# Tuning a minibinder against the CUB domain of dpy-31

The target is the CUB domain of the zinc metalloproteinase dpy-31 from Haemonchus contortus: CGGRIQVNSGWTRFSSPGYPREFKEGQECSWLLVAPPGQVVEMQFIGEFEMYCKVRHSLCMDYVEVRNSTDFANTGMRYCCYGTPSTSIRSATTDLVVLFRSFYRGGRGFEARARAL

The starting design is a 79-residue helical minibinder: SRYEDFWDPVFKELDRIYDENPGDYRRIYRRVLRLKEEVKEIARRLSDRERRFRRFIREDVEPQLDQVLEEIEEEIRNN

Predicted structure:
């Protein structure tokens, strides 16, 4: 799962393995979304979104992490819990990195779409 | 699973720390920091054959404990 996705002006979809069926525990997926030179990536979550979290302590056990740049020294934004995030995410460069980690319980997962702007 | 078996005691200890110290954010901070150090030591002592589990601790567990510590620091700073 994962891989390099070159995006253009149209929407390209990607998802957790088996979506909308439950993903399996212990998966690690990485997507590199690449826009043409001079453009950036826009990403949105679509459909149903379900990843286990502990609400009391705001802990993401299963999550999608989006990194706005290639600087891997810092943690990106992690999305988890229940309910599709409504925000549009834009990369700072031509690249957007998306990580999916399912180290806890499983769930429906996520579906997303991305395009170049 | 092994990942769940690791997380569950961490959650239980976090709950205990907060329940035992209501409103005492400086004490909560110190105890969560101690928990983070214990988690770091477990990762350090894993064998070379357990690189994936060590990575799970370092990349998934430790950063989320860091986030908890930052939230506690903000509570202390704002009071």
């Amino acid at each position: 799962c994962g891989g390099r996705i070159q995006v253009n002006s149209g929407w390209t979809r990607f998802s957790s393995p088996g979506y909308p069926r439950e993903f399996k525990e212990g998966q690690e997926c990485s997507w590199l979304l690449v826009a043409p030179p001079g453009q950036v990536v826009e990403m949105q979550f679509i459909g149903e979104f379900e990843m286990y979290c502990k609400v009391r302590h705001s802990l993401c056990m299963d999550y999608v992490e989006v990194r706005n740049s290639t600087d891997f020294a810092n943690t990106g934004m992690r999305y988890c819990c229940y309910g599709t995030p409504s925000t549009s995410i834009r990369s700072a460069t031509t690249d957007l990195v998306v990580l999916f980690r399912s180290f806890y319980r499983g769930g429906r997962g996520f579906e997303a779409r991305a395009r170049a702007l | 699973s092994r990942y769940e078996d690791f997380w569950d005691p961490v959650f239980k200890e976090l709950d205990r720390i907060y329940d035992e110290n209501p409103g005492d954010y400086r004490r909560i901070y110190r105890r969560v920091l101690r928990l983070k150090e214990e988690v770091k030591e477990i990762a350090r002592r894993l064998s070379d054959r357990e690189r994936r589990f060590r990575r799970f601790i370092r990349e998934d567990v430790e950063p989320q404990l860091d986030q908890v510590l930052e939230e506690i620091e903000e509570e202390i700073r704002n009071n």

The site lies mostly in loops. Binder helix 1 runs past the target's K54 to M61 stretch and its F103, Y104 and R105. Helix 3 shares these loops and also reaches target E28, Y63, R78 and R101.

Structures and outcomes here are computed, not measured: each change in binding reflects how a structure prediction model rates that variant's interface. Every variant is made from, and compared with, the best design so far, called the parent.

## 1. Y3Q/Y18F

Binder Y3 rests on target F103, and binder Y18 on target H57. What happens when the first loses its ring and the second its hydroxyl?

Predicted affinity decreases. The model cannot place this variant reliably, so its contacts are unknown. Losing the ring beside F103 is a plausible cause, but the two mutations are not separated.

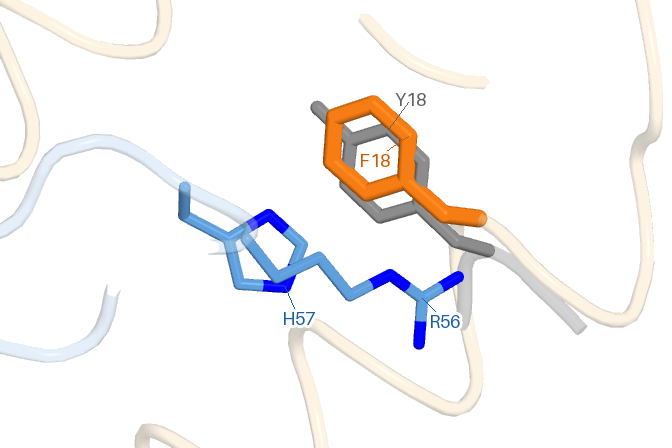
Y18F near target R56 and H57, with the old side chain gray, the new one orange and target residues blue. In every panel, a dashed line is a polar contact in that particular model; a bond that most other predictions lack is treated as absent in the text.

## 2. D15W/D60Y

Binder D15 forms a salt bridge with target R56 and a hydrogen bond to H57. Binder D60 pairs with target R101, hydrogen-bonds to Y63 and touches F103. How do large aromatics fare in their place?

The variant ranks lower, and its pose is uncertain. Lost charge pairs or added bulk at either position could be responsible.

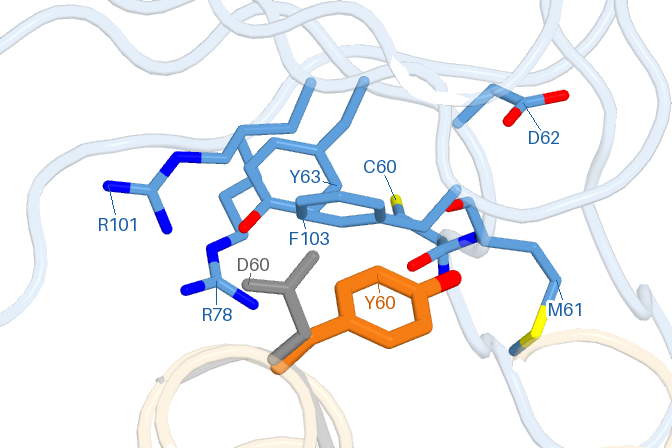
D60Y, laid onto the parent's pose, near target Y63, R78, R101 and F103.

## 3. Y3M

Can flexible, hydrophobic methionine stand in for binder Y3 against target F103?

The mutation is predicted to impair binding, and no dependable pose emerges. Together with variant 1, this suggests that F103 prefers an aromatic neighbor here.

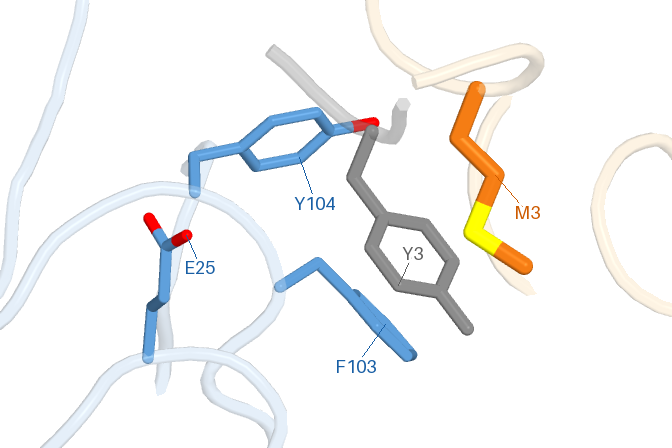
Y3M beside target E25, F103 and Y104.

## 4. Y18F/E59I

Binder Y18 lies against target H57, while binder E59 hydrogen-bonds through its backbone to target R78. What does making both less polar do?

Predicted affinity is about unchanged, and the parent stays. F18 still meets H57, and I59 keeps the backbone bond while touching target R101. Neither original contact seems to need the polar group that is removed.

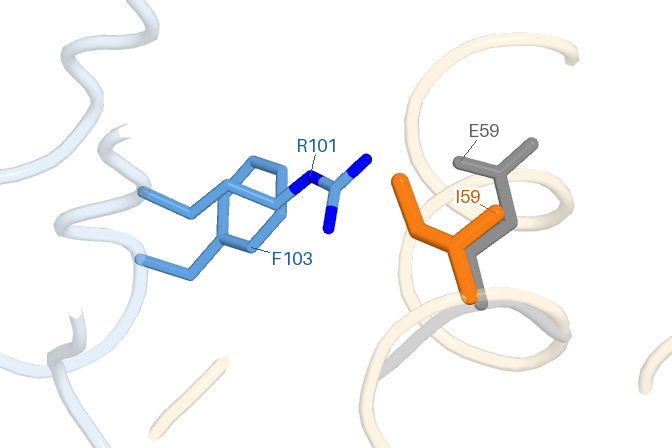
E59I beside target R101 and F103.

## 5. D60T/Q67E

Binder D60 contacts target Y63, F103 and R101, and binder Q67 hydrogen-bonds to the backbone of target S58. What follows from removing one acid and adding another?

The calculation favors this variant, which becomes the parent. T60 gives up the R101 salt bridge but keeps the hydrogen bond to Y63 and contact with both rings. E67 has no stable partner. Elsewhere, binder R55 is no longer close to the like-charged target R101, binder Y3 reaches target E25, and binder W7 bonds to the backbone of target F103. Threonine's hydroxyl and methyl may suit this aromatic patch, though neither mutation is tested alone.

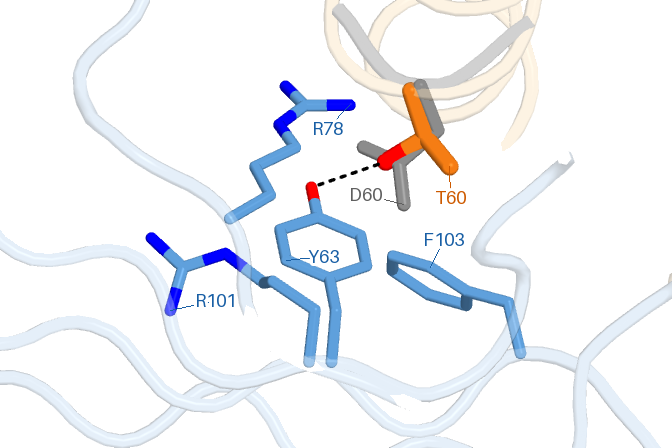
D60T among target Y63, R78, R101 and F103.

## 6. L14A

Binder L14 leans on target H57. What is the effect of trimming it to a methyl group?

Predicted affinity decreases sharply, and the model finds no reliable placement. Leucine's bulk probably supports the loop carrying H57, and may also steady the binder's own helices.

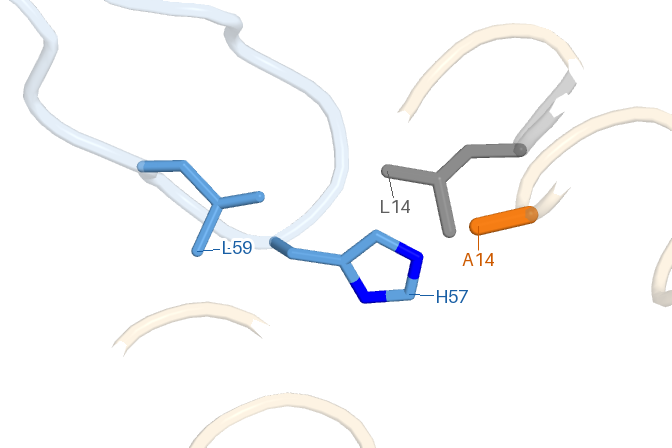
L14A near target H57 and L59.

## 7. L14I

How does an isomer of leucine do at binder position 14, against the same target H57?

It ranks lower. I14 still touches H57, but binder W7 loses its bond to the target F103 backbone, and binder D15 loses a salt bridge that it makes to target K54 in the parent. Branching nearer the backbone may shift how helix 1 sits.

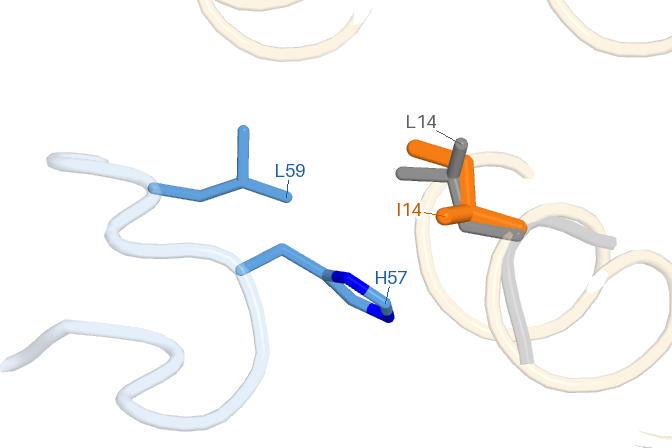
L14I near target H57 and L59.

## 8. D8V/L14T

Binder D8 hydrogen-bonds to target Y104, and binder L14 meets target H57. What if the first turns nonpolar and the second polar?

The calculation strongly disfavors the pair, leaving the pose unresolved. Valine cannot make the hydrogen bond, and threonine is both smaller than leucine and branched like isoleucine. Either mutation could contribute.

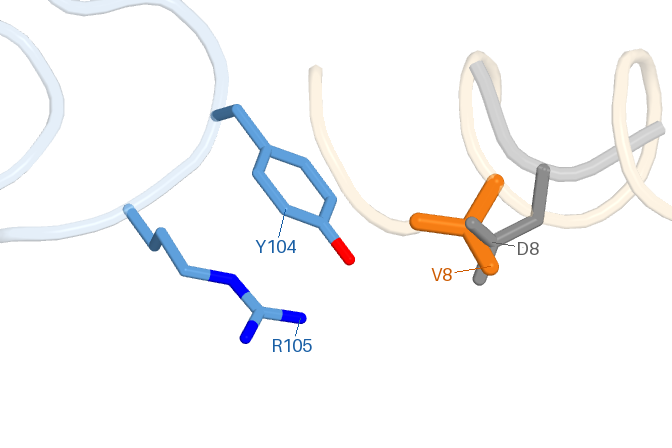
D8V beside target Y104 and R105.

## 9. E4S

Binder E4 lies on target Y104 and forms a salt bridge with target R105. How does a small, neutral serine compare?

It ranks about level with the parent and is not kept. S4 still touches Y104, and binder D8 now nestles against that ring too, while binder Y3, W7 and F11 lose some contact. The R105 salt bridge appears dispensable.

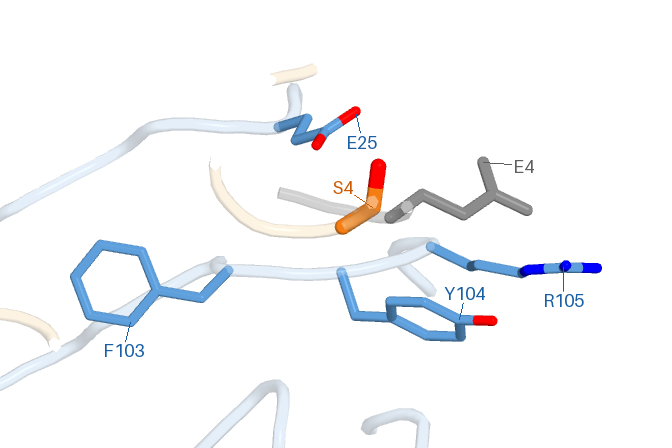
E4S among target E25, F103, Y104 and R105.

## 10. F11I/D15W

Binder F11 spans target K54, L59, M61 and Y104. Binder D15 pairs with target K54 and R56 and hydrogen-bonds to H57. What comes of shrinking one and enlarging the other?

The variant ranks far lower, with no trustworthy pose. Tryptophan cannot replace an acid's attraction to this basic loop, which may explain the result, but the share of F11I is unknown.

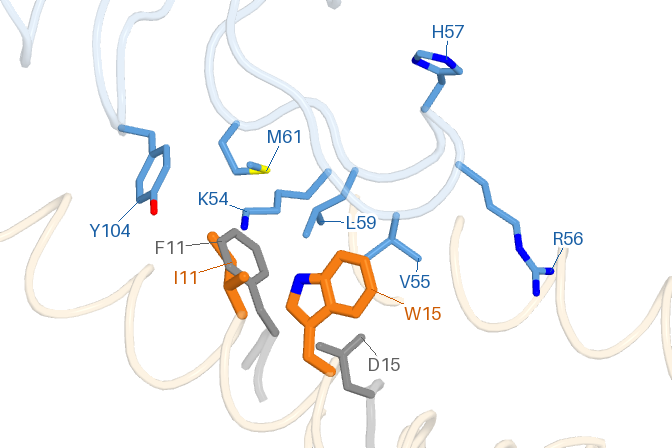
F11I/D15W facing target K54, R56, H57, L59, M61 and Y104.

## 11. L14H

Binder L14 offers target H57 an aliphatic surface. What if it offers another histidine ring?

This is predicted to impair binding severely, and the complex is too uncertain to inspect. Alongside alanine, isoleucine and threonine, the result suggests that this position needs both leucine's shape and its nonpolar character.

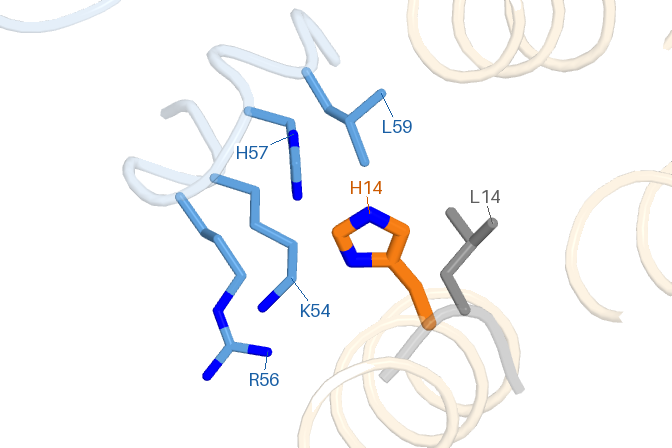
L14H near target K54, R56, H57 and L59.

## 12. E4I/R52K

Binder E4 contacts target Y104 and R105. Binder R52 pairs with target E28 and bonds to the backbone of G26. Where do isoleucine and lysine leave the design?

Predicted affinity holds roughly steady, so the parent remains. I4 keeps the Y104 contact and K52 the E28 salt bridge. The links to R105 and G26 disappear, as do the contacts that binder Y3 and W7 gain in variant 5, apparently at little net cost.

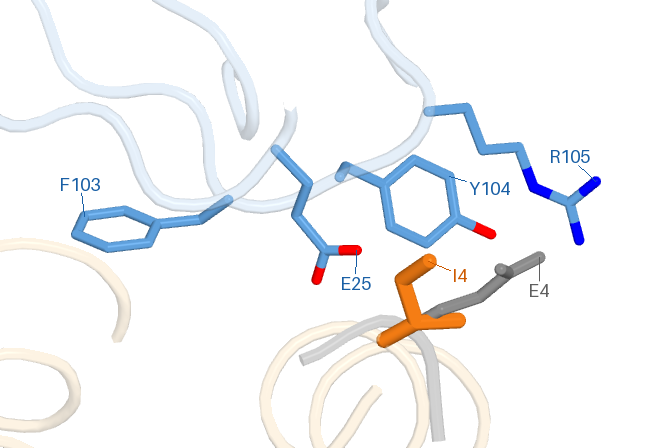
E4I among target E25, F103, Y104 and R105.

## 13. E4L/W7F

Binder E4 meets target Y104 and R105, while binder W7 covers target M61 and Y104 and bonds to the F103 backbone. How do two purely hydrocarbon side chains perform?

The calculation disfavors them. L4 stays on Y104, but F7 leaves it and lies against target K54, L59, C60 and M61. Binder D8 trades its Y104 hydrogen bond for a salt bridge with K54. Since serine and isoleucine are tolerated at position 4, the smaller ring is the likelier cause, though it is not isolated.

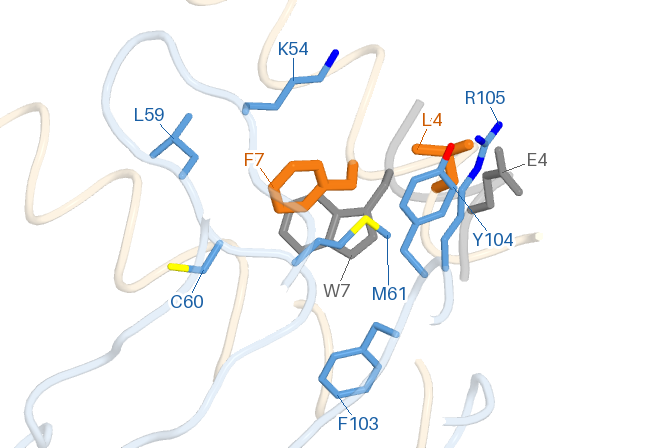
E4L/W7F near target K54, L59, M61, F103 and Y104.

## 14. E4R

Binder E4 rests on target Y104 and pairs with target R105. What does reversing its charge do?

Predicted affinity increases greatly, and this variant becomes the parent. R4 keeps the Y104 contact and forms a salt bridge with target E25. On helix 3, binder Q64 now touches target R78 and binder E67 pairs with it, although binder Y3, W7 and F11 shed some contacts. Neutral replacements bring no gain, so the benefit probably comes from a long, positive side chain within reach of E25.

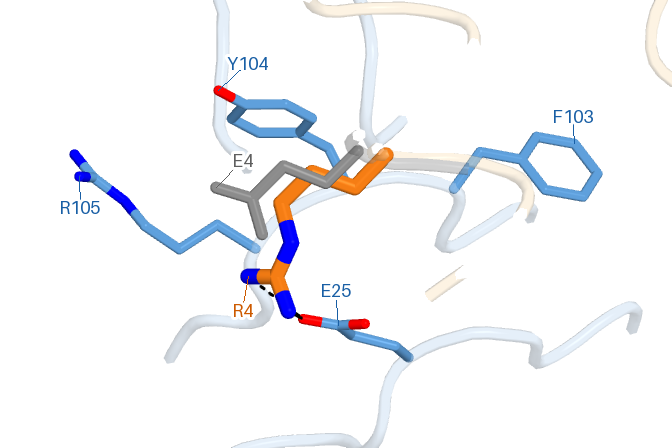
E4R among target E25, F103, Y104 and R105.

## 15. F11V/E71R

Binder F11 now touches target K54 and M61, while binder E71 has no consistent target partner. What results from a smaller residue at 11 and the opposite charge at 71?

The pair is predicted to improve binding and is carried forward. V11 touches only K54, R71 hydrogen-bonds to the backbone of target H57, and binder W7 gains contact with target L59. Arginine may anchor the loop while valine makes room for W7, but their contributions cannot be told apart.

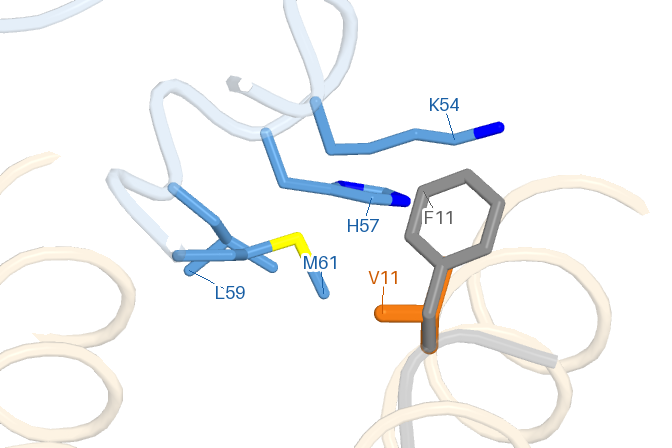
F11V beside target K54, H57, L59 and M61.

## 16. D8L

Binder D8 both hydrogen-bonds to target Y104 and lies against it. How does leucine compare?

The ranking hardly moves, and the parent is retained. L8 touches Y104 without the hydrogen bond, binder W7 loses contact with that ring, and binder S1 settles against target E25. Nonpolar contact may make up for the missing bond.

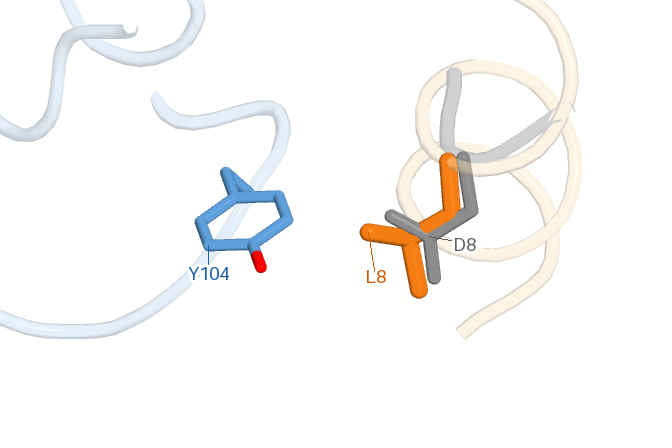
D8L beside target Y104.

## 17. R4L

In the current parent, binder R4 lies along target Y104 and no longer shows its salt bridge to target E25. Can leucine do the same job?

Predicted affinity decreases steeply. L4 still touches Y104, while binder W7 loses target L59. These contacts hardly explain so large a drop; longer-range attraction between arginine and E25 may matter even without a close pair.

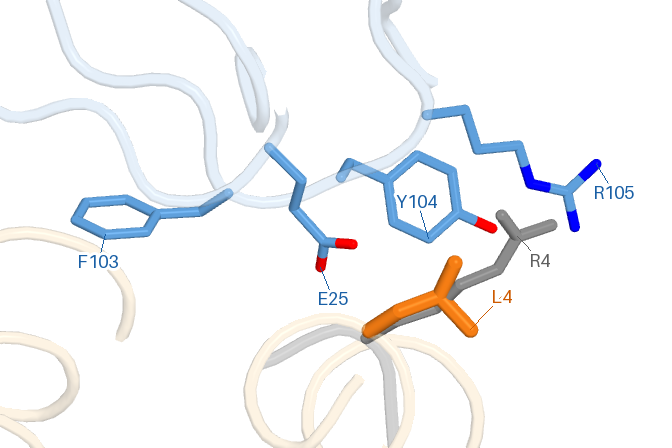
R4L among target E25, F103, Y104 and R105.

## 18. D15S/Y18F

Binder D15 pairs with target R56 and hydrogen-bonds to target H57, which binder Y18 also touches. What happens without the aspartate's charge and the tyrosine's hydroxyl?

The variant is heavily disfavored. Both H57 contacts survive, but the R56 salt bridge is gone. Binder W7 leaves target L59, and binder Q64 and E67 leave target R78, which bonds instead to the backbone of binder E59. Y18F is tolerated in variant 4, so the lost charge is the stronger suspect, though D15S is never tested alone.

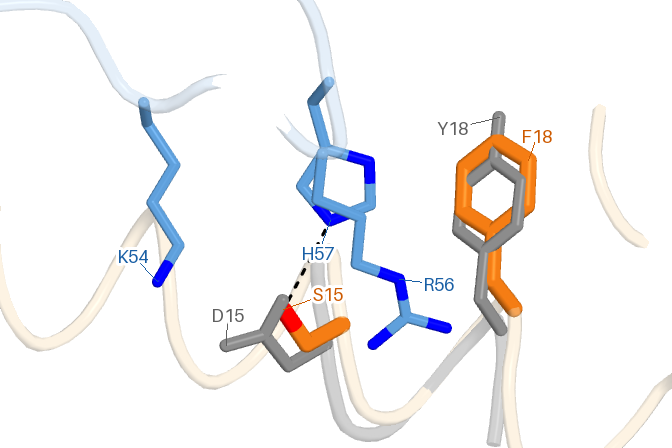
D15S/Y18F facing target K54, R56 and H57.

## What the target asks of a binder

The best design is variant 15, which carries E4R/F11V/D60T/Q67E/E71R and ranks far above the start, with a confidently predicted interface. Its sequence is: SRYRDFWDPVVKELDRIYDENPGDYRRIYRRVLRLKEEVKEIARRLSDRERRFRRFIRETVEPQLDEVLERIEEEIRNN

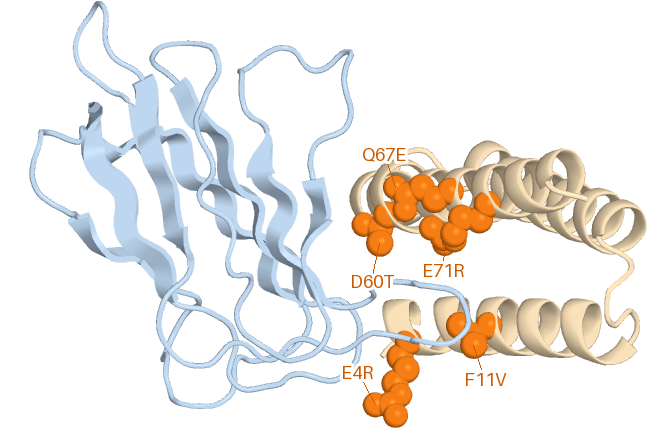
The final complex, with the target pale blue, the binder pale orange and side chains that differ from the start as orange spheres.

On binder helix 1, the predictions most clearly favor arginine at 4, near target Y104 and E25, and leucine at 14, against target H57. They also favor tyrosine at 3, beside target F103. Paired mutations point, less firmly, to tryptophan at 7 across target L59, M61 and Y104, and to aspartate at 15 facing target R56. Binder position 8 accepts aspartate or leucine, 11 can be as small as valine alongside R71, and 18 seems to take tyrosine or phenylalanine.

On binder helix 3, the favored combination puts a small hydrogen-bonding threonine at 60 against target Y63 and F103, glutamate at 67 by target R78, and arginine at 71 by the target H57 backbone. Basic residues at 52 and 55 pair with target E28, and glutamine at 64 bonds to the target C60 backbone, though their importance is untested.

The predictions argue against shrinking, rebranching or polarizing binder L14, removing the positive charge at 4, and dropping the ring at 3. With less certainty, they also discourage neutralizing 15, reducing the ring at 7, and putting bulky aromatics at 15 and 60.